# Fitting an antibody to a charged helical surface

A binder for this site has to satisfy glutamates and arginines while covering the nonpolar patches between them. The site is a mostly helical surface on a helicase-associated domain-containing protein from Bacteroidales, and the binder is an antibody Fv.

Target: MTQDEKWMLKYNEVVVFIETNHRNPSRHRLEEHDMLNWVKANRKVMNAGKMRPERVEAFGRLMALMEEYKRKNQYE

Starting design: VH: EVQLVQSGAEVKKPGESLKISCKGSGYYFSHYFIAWVRQMPGKGLEWMGMIFPGVGFIRYSPSFQGQVTISADKSITTAYLQWSSLKASDTAMYYCARLWDPGGAALQYWGQGTLVTVSS VL: DIVMTQTPLSSPVTLGQPASISCRSSQSLVSSDGNSYLSWLQQRPGQPPRLLIYKASNRASGVPDRFSGSGAGTDFTLKISRVEAEDVGVYYCMQSYELPWTFGGGTKVEIK

Structure prediction before any mutation:
């Protein structure tokens, strides 16, 4: 499996998790830490301006999706 | 249909502030990067930077870092480019452009441009 | 920064004849997905730029098939098979492989 295929599989895993559960992965649930660590690592790469061009728009949309559920959950 | 409509032409003096706008419509504003591109009179195109409005993620070209501010207001689907103190060398046409997902960081949709003239 | 070098600066062409524009990058533009992240833009007089070609060889929607892009890595070519009056303008290549995104200096196509 190529690095691009691995990246897209993890991306889709995180998106599906959020859309299925209607929440972001929780730092309080050990089984969800892998998804959070993956997002954190990719955010660092994007912040450094080093994210591969094929990933930039997809990761941007994931960040926006997570922000929507972060905002929603903070008032519940 | 995707549209980017920019604010009108500006005539300013050196030292004045300015904020120009780019209003997007026909797409989900929070999910696409908006880039700003400068074209000095008779010259080529220069990428100034971009913003992802969904989270306010911004990247500047090193040539423009500290020279301008890029921002967005999601509630009115509008991106902004602003100067705190204009210089005569800021005289140029300024375009906003939206990235196109199938193109992979390609600038598919362009605003009509905002001409900024800075003269004494 | 990746330097994009375009040649020629000016390309006067007889109506109906082909035109060819070259773009060279100072670094490879090939990403891990195998694509070259090179775009071609057209700017007609008094108009904003318009996307013609993305990922080196793919025509954007609504772009006539007389426009074709070729090349990979560091050397790229835009061809117009038969130049029409509406093709007058300045053509730019742009790399989107890494930040900052950079443009070639432009090639003016005009009818002689």

All structures and outcomes here come from prediction rather than measurement. Binder residues are marked heavy or light and numbered sequentially along each chain, without an antibody numbering scheme. Each variant is made from the template, the best design so far, and compared with it.

## Heavy CDR2 and light CDR1

Q: Is heavy F57R/light S32F something I'd regret ordering?

A: Probably; predicted binding gets worse. In the template, heavy Phe57 lies against target Met46 and Asn47, and light Ser32 hydrogen-bonds to target Arg52 and Glu54. The variant has no reliable modelled placement. Either charging a packing residue or removing a hydroxyl could be responsible.

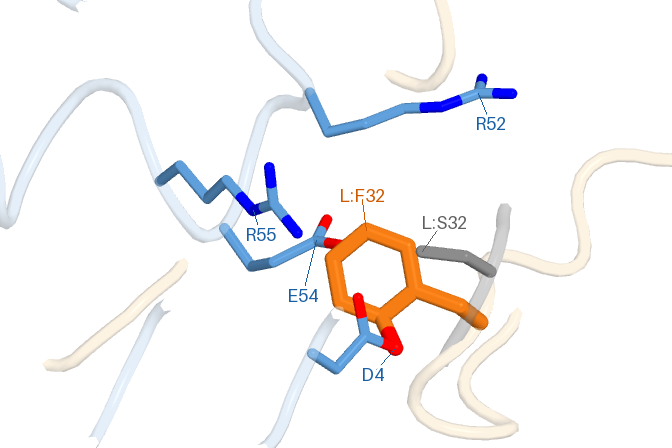
Light S32F, with the old side chain gray, the new one orange, and target Asp4, Arg52, Glu54 and Arg55 blue. These views use one predicted model apiece and draw its polar contacts as dashes; the description keeps to bonds found in a majority of the models.

Q: Which direction does predicted affinity move with heavy V55G/light S31L?

A: Downward. Heavy Val55 meets target Met63 and Glu67, while light Ser31 touches target Pro53 and hydrogen-bonds to Glu54. Glycine has no side chain to pack and leucine has no hydroxyl, so either may hurt, though the new geometry is uncertain.

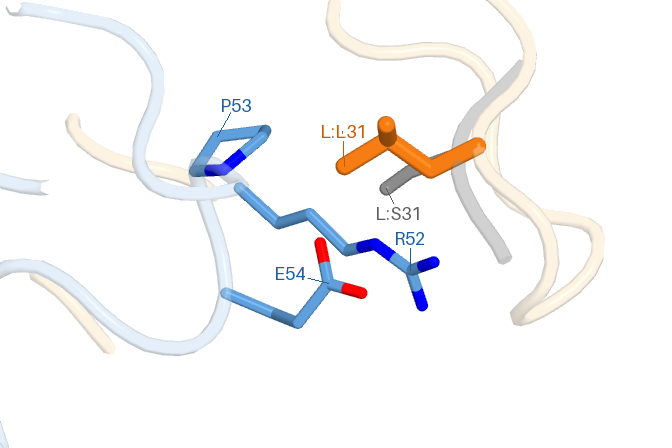
Light S31L, overlaid on the template's pose, with target Arg52, Pro53 and Glu54.

## Heavy CDR3 and the surrounding loops

Q: Can heavy P102N out-bind the template?

A: Yes, it is predicted to, and it becomes the template. Heavy Pro102 has no consistent target contact, and asparagine only grazes target Glu57. Heavy Asp101 also loses its salt bridge to target Arg61. These contacts do not explain the gain; removing proline may let the loop settle differently.

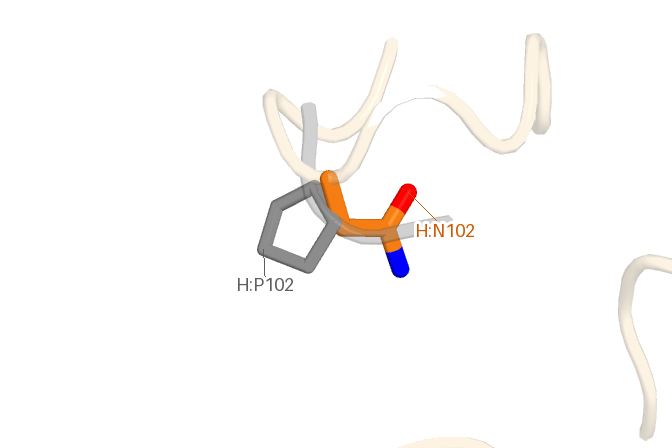
Heavy P102N, with no target residue near enough to draw.

Q: Does heavy V55I/W100G bind more tightly or more loosely than the template?

A: Far more loosely, by prediction. Heavy Val55 rests on target Met63 and Glu67, while heavy Trp100 hardly reaches target Glu57. The variant cannot be placed with confidence, and this pair alone cannot apportion the loss.

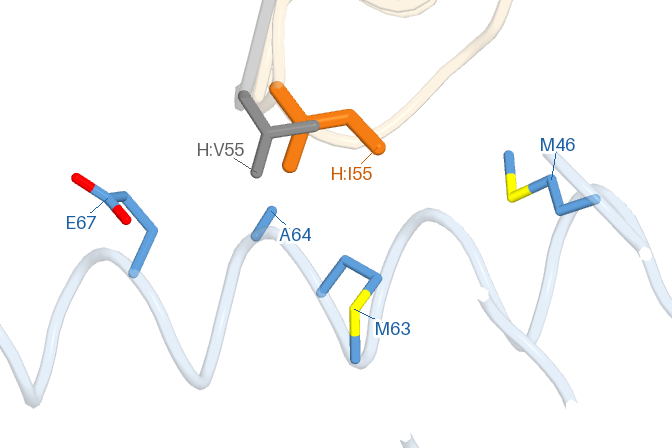
Heavy V55I with target Met46, Met63, Ala64 and Glu67.

Q: What happens to binding with heavy F33M/light Y97L?

A: It is predicted to fall sharply. Heavy Phe33 covers target Met46 and Val56, and light Tyr97 meets target Pro53. No dependable arrangement emerges for the variant. Flat rings may suit these positions better than aliphatic chains, but neither substitution is isolated.

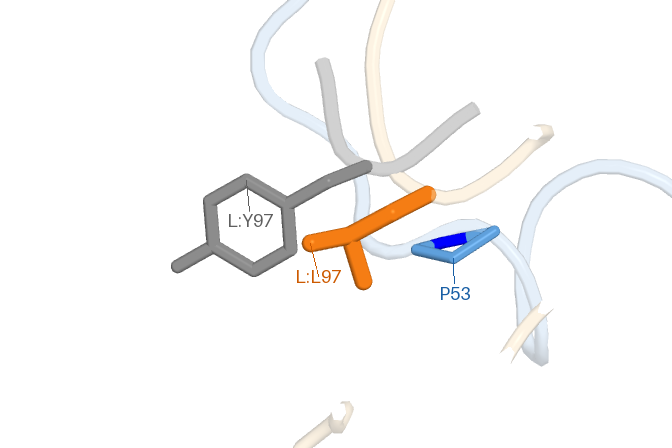
Light Y97L with target Pro53.

Q: After heavy W100G alone, does the binder attach better?

A: No, it is predicted to attach far less well. Losing a glancing contact with target Glu57 hardly explains this, and the new placement is uncertain. In this template, tryptophan may support a loop shape that flexible glycine cannot hold.

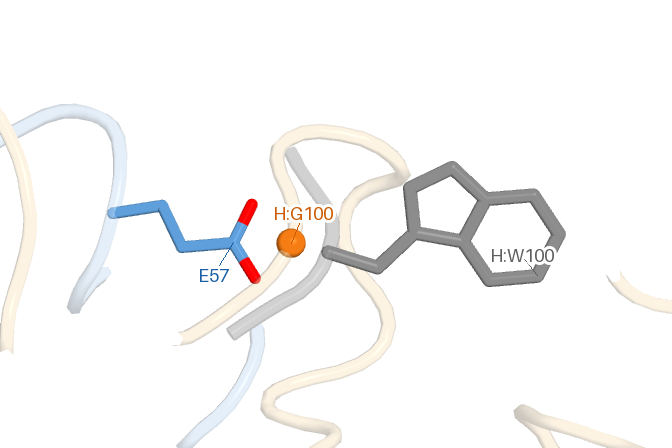
Heavy W100G with target Glu57.

## The rim of the interface

Q: Would I regret ordering heavy R59Y?

A: No, predicted binding improves greatly, and the substitution joins heavy P102N in the template. Heavy Arg59 hydrogen-bonds to the backbone of target Asn47. Tyrosine bonds to the backbone of target Met46 instead and lies against Gly49. Glycine leaves its backbone exposed, which plausibly makes a good seat for a ring.

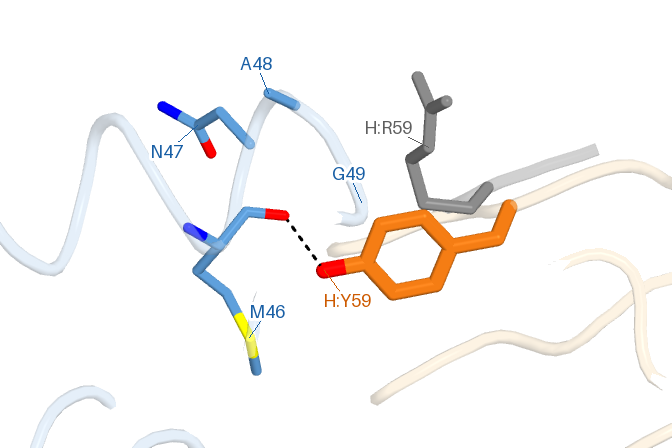
Heavy R59Y with target Met46, Asn47, Ala48 and Gly49.

Q: Which way does computed affinity move with heavy H31F/Y59R?

A: Steeply downward. Heavy His31 touches target Arg61; phenylalanine adds Ala64, Leu65 and a backbone hydrogen bond to Arg61. Heavy Arg59, however, returns to target Asn47, and both it and light Leu99 lack the template's contact with target Gly49. Undoing the previous gain probably accounts for the loss.

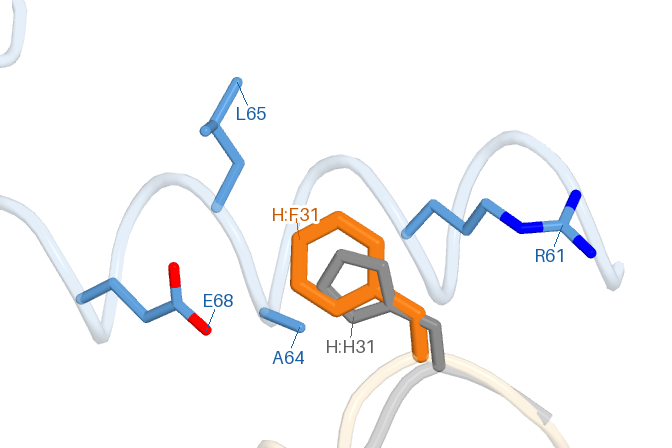
Heavy H31F with target Arg61, Ala64, Leu65 and Glu68.

Q: Can light Y97I out-bind the template?

A: No, its predicted binding falls short. Isoleucine sits against target Pro53, which light Tyr97 now only brushes, and heavy Phe33 gains contact with target Glu57. However, light Ser31 loses target Pro53, and heavy Tyr28 loses its hydrogen bond to target Glu68. The closer local fit may unsettle the wider interface.

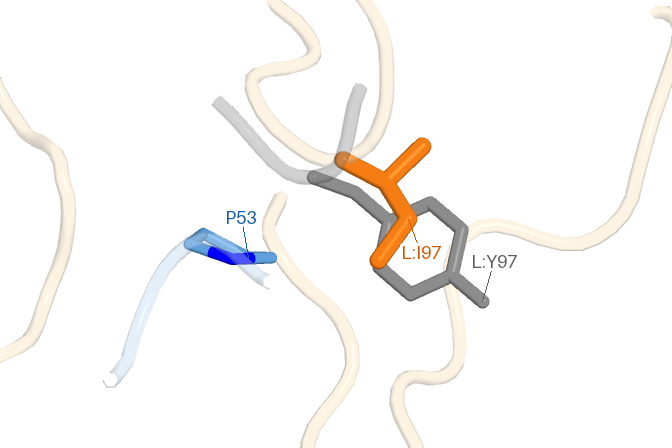
Light Y97I with target Pro53.

Q: Does heavy H31F/light S96N hold the target more tightly or more loosely?

A: More loosely, as modelled. Heavy Phe31 extends beyond target Arg61 to Ala64, Leu65 and Glu68, while light position 96 skims target Pro53 before and after. Elsewhere, heavy Asp101 regains its salt bridge, but heavy Tyr59 loses its bond to target Met46 and heavy Phe57 leaves target Met63. Neither substitution can be blamed alone.

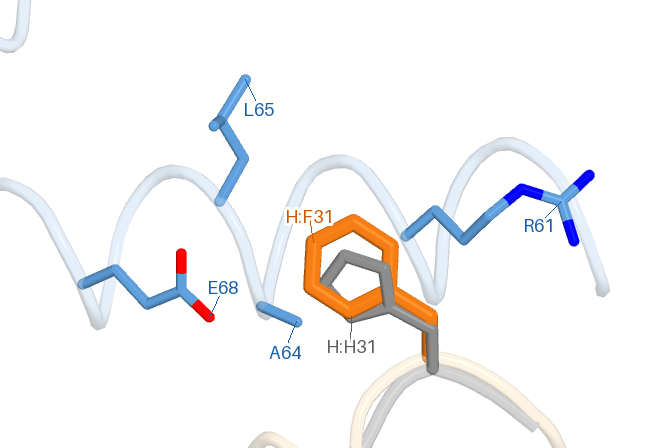
Heavy H31F beside target Arg61, Ala64, Leu65 and Glu68.

## Heavy CDR2 and CDR3 along the helices

Q: What happens to binding with heavy F52E/A105L?

A: It is expected to drop a long way. Heavy Phe52 covers target Gly60 and Arg61, whereas glutamate keeps only Gly60, possibly burying a charge. Heavy Ala105 scarcely reaches target Pro53 and Glu57; leucine presses against both and Val56. Hydrogen bonds to target Met46 and Glu68 disappear, so the added bulk may also displace the binder.

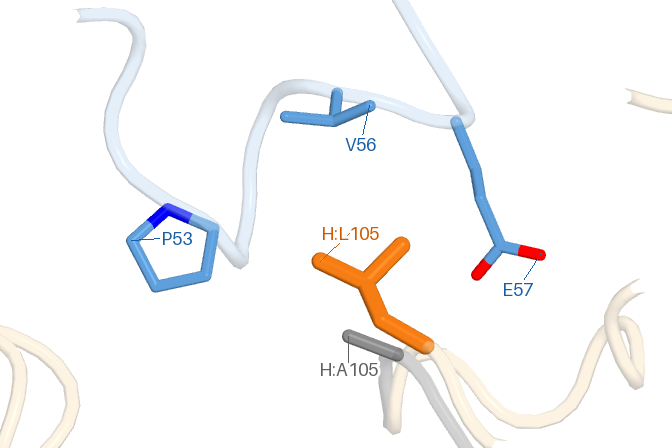
Heavy A105L with target Pro53, Val56 and Glu57.

Q: After heavy F57V, does the binder attach better?

A: No, predicted attachment is about as before, so the template keeps phenylalanine. Heavy Phe57 touches target Met46 and Met63, and valine retains only Met46. A smaller nonpolar side chain appears sufficient here.

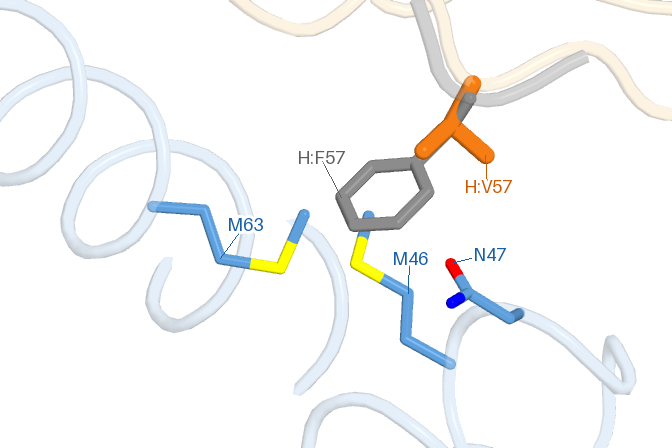
Heavy F57V with target Met46, Asn47 and Met63.

Q: Is heavy F52L/Y59F an order I'd regret?

A: No, it improves predicted binding, and both substitutions enter the template. Heavy Leu52 keeps target Gly60 but gives up Arg61. Heavy Phe59 stays on target Gly49 without tyrosine's bond to Met46, suggesting that the ring matters more than the hydroxyl. Heavy Asn102 also gains a backbone hydrogen bond to target Glu57. The credit belongs to the pair.

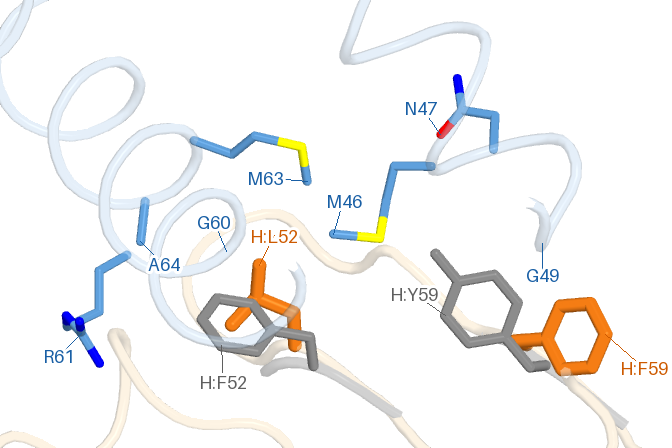
Heavy F52L/Y59F with target residues including Met46, Gly49, Gly60 and Arg61.

Q: Which direction does modelled affinity take with heavy A105W?

A: Far downward. Heavy Ala105 now nestles against target Pro53 and makes a backbone hydrogen bond to Glu57. The variant yields no trustworthy placement; tryptophan is probably too large for this close approach.

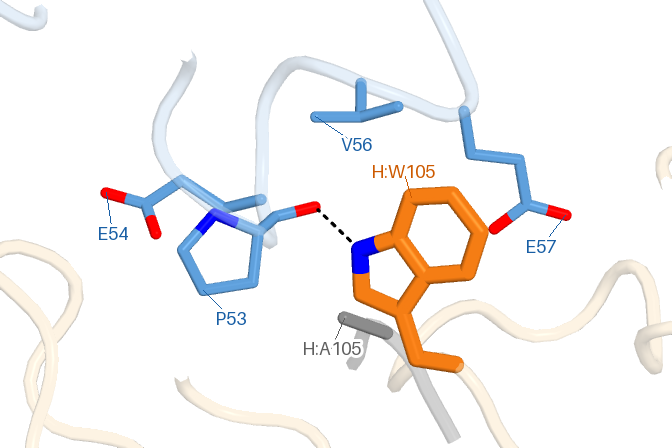
Heavy A105W with target Pro53, Glu54, Val56 and Glu57.

Q: Can heavy V55Y/W100G out-bind the template?

A: Yes, by prediction it can, and both substitutions are kept. Heavy Val55 touches target Met63 and Ala64; tyrosine spans Arg43, Asn47, Met63 and Glu67 and hydrogen-bonds to Asn47. Heavy position 100 still only grazes target Glu57, but heavy Gly104 gains a backbone bond to that glutamate. Since W100G alone is very costly in an earlier template, tyrosine may be compensating for it, or the intervening substitutions may make glycine acceptable.

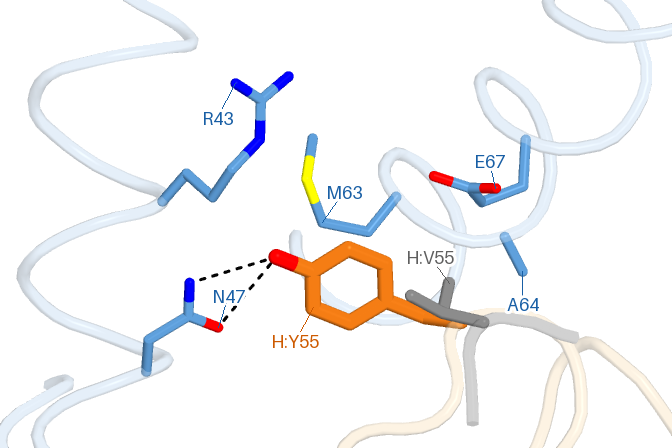
Heavy V55Y with target Arg43, Asn47, Met63, Ala64 and Glu67.

## The whole interface

The best design carries heavy F52L/V55Y/R59F/W100G/P102N. Its interface is confidently modelled, and its predicted binding is far better than the starting design's.

Final design: VH: EVQLVQSGAEVKKPGESLKISCKGSGYYFSHYFIAWVRQMPGKGLEWMGMILPGYGFIFYSPSFQGQVTISADKSITTAYLQWSSLKASDTAMYYCARLGDNGGAALQYWGQGTLVTVSS VL: DIVMTQTPLSSPVTLGQPASISCRSSQSLVSSDGNSYLSWLQQRPGQPPRLLIYKASNRASGVPDRFSGSGAGTDFTLKISRVEAEDVGVYYCMQSYELPWTFGGGTKVEIK

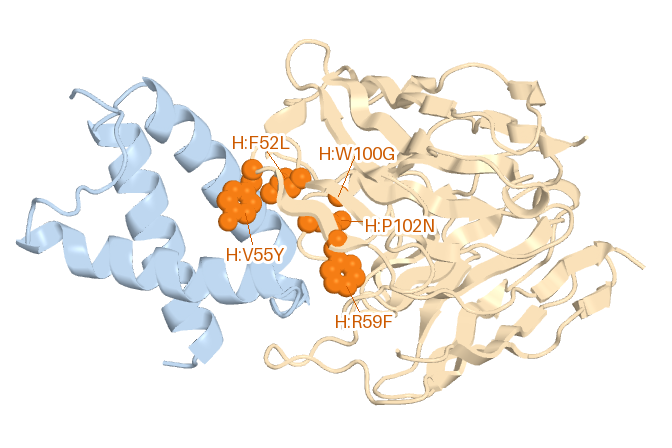
The final complex, with the target pale blue, the binder pale orange and side chains that differ from the start as orange spheres.

The predictions favor an aromatic ring at heavy 59 over target Gly49, the clearest single gain. They also favor uncharged packing residues nearby: leucine at heavy 52 over target Gly60, tyrosine at heavy 55 reaching target Asn47, and phenylalanine or valine at heavy 57 against target Met46. The choices at 52 and 55 rest on paired substitutions.

In heavy CDR3, they favor asparagine over proline at 102 and a small residue at 105, with the backbone of 102 through 105 hydrogen-bonding to target Glu57. The best design also retains light Ser31 and Ser32 as hydroxyl partners for target Glu54, heavy Phe33 on target Val56, and heavy Tyr28 and His31 bonded to target Glu68.

The predictions disfavor bulk at heavy 105, arginine at heavy 59 and isoleucine at light 97. Less certainly, they disfavor glutamate at heavy 52, arginine at heavy 57 and phenylalanine at heavy 31. Glycine at heavy 100 fares well only in the final combination and should not be assumed to transfer.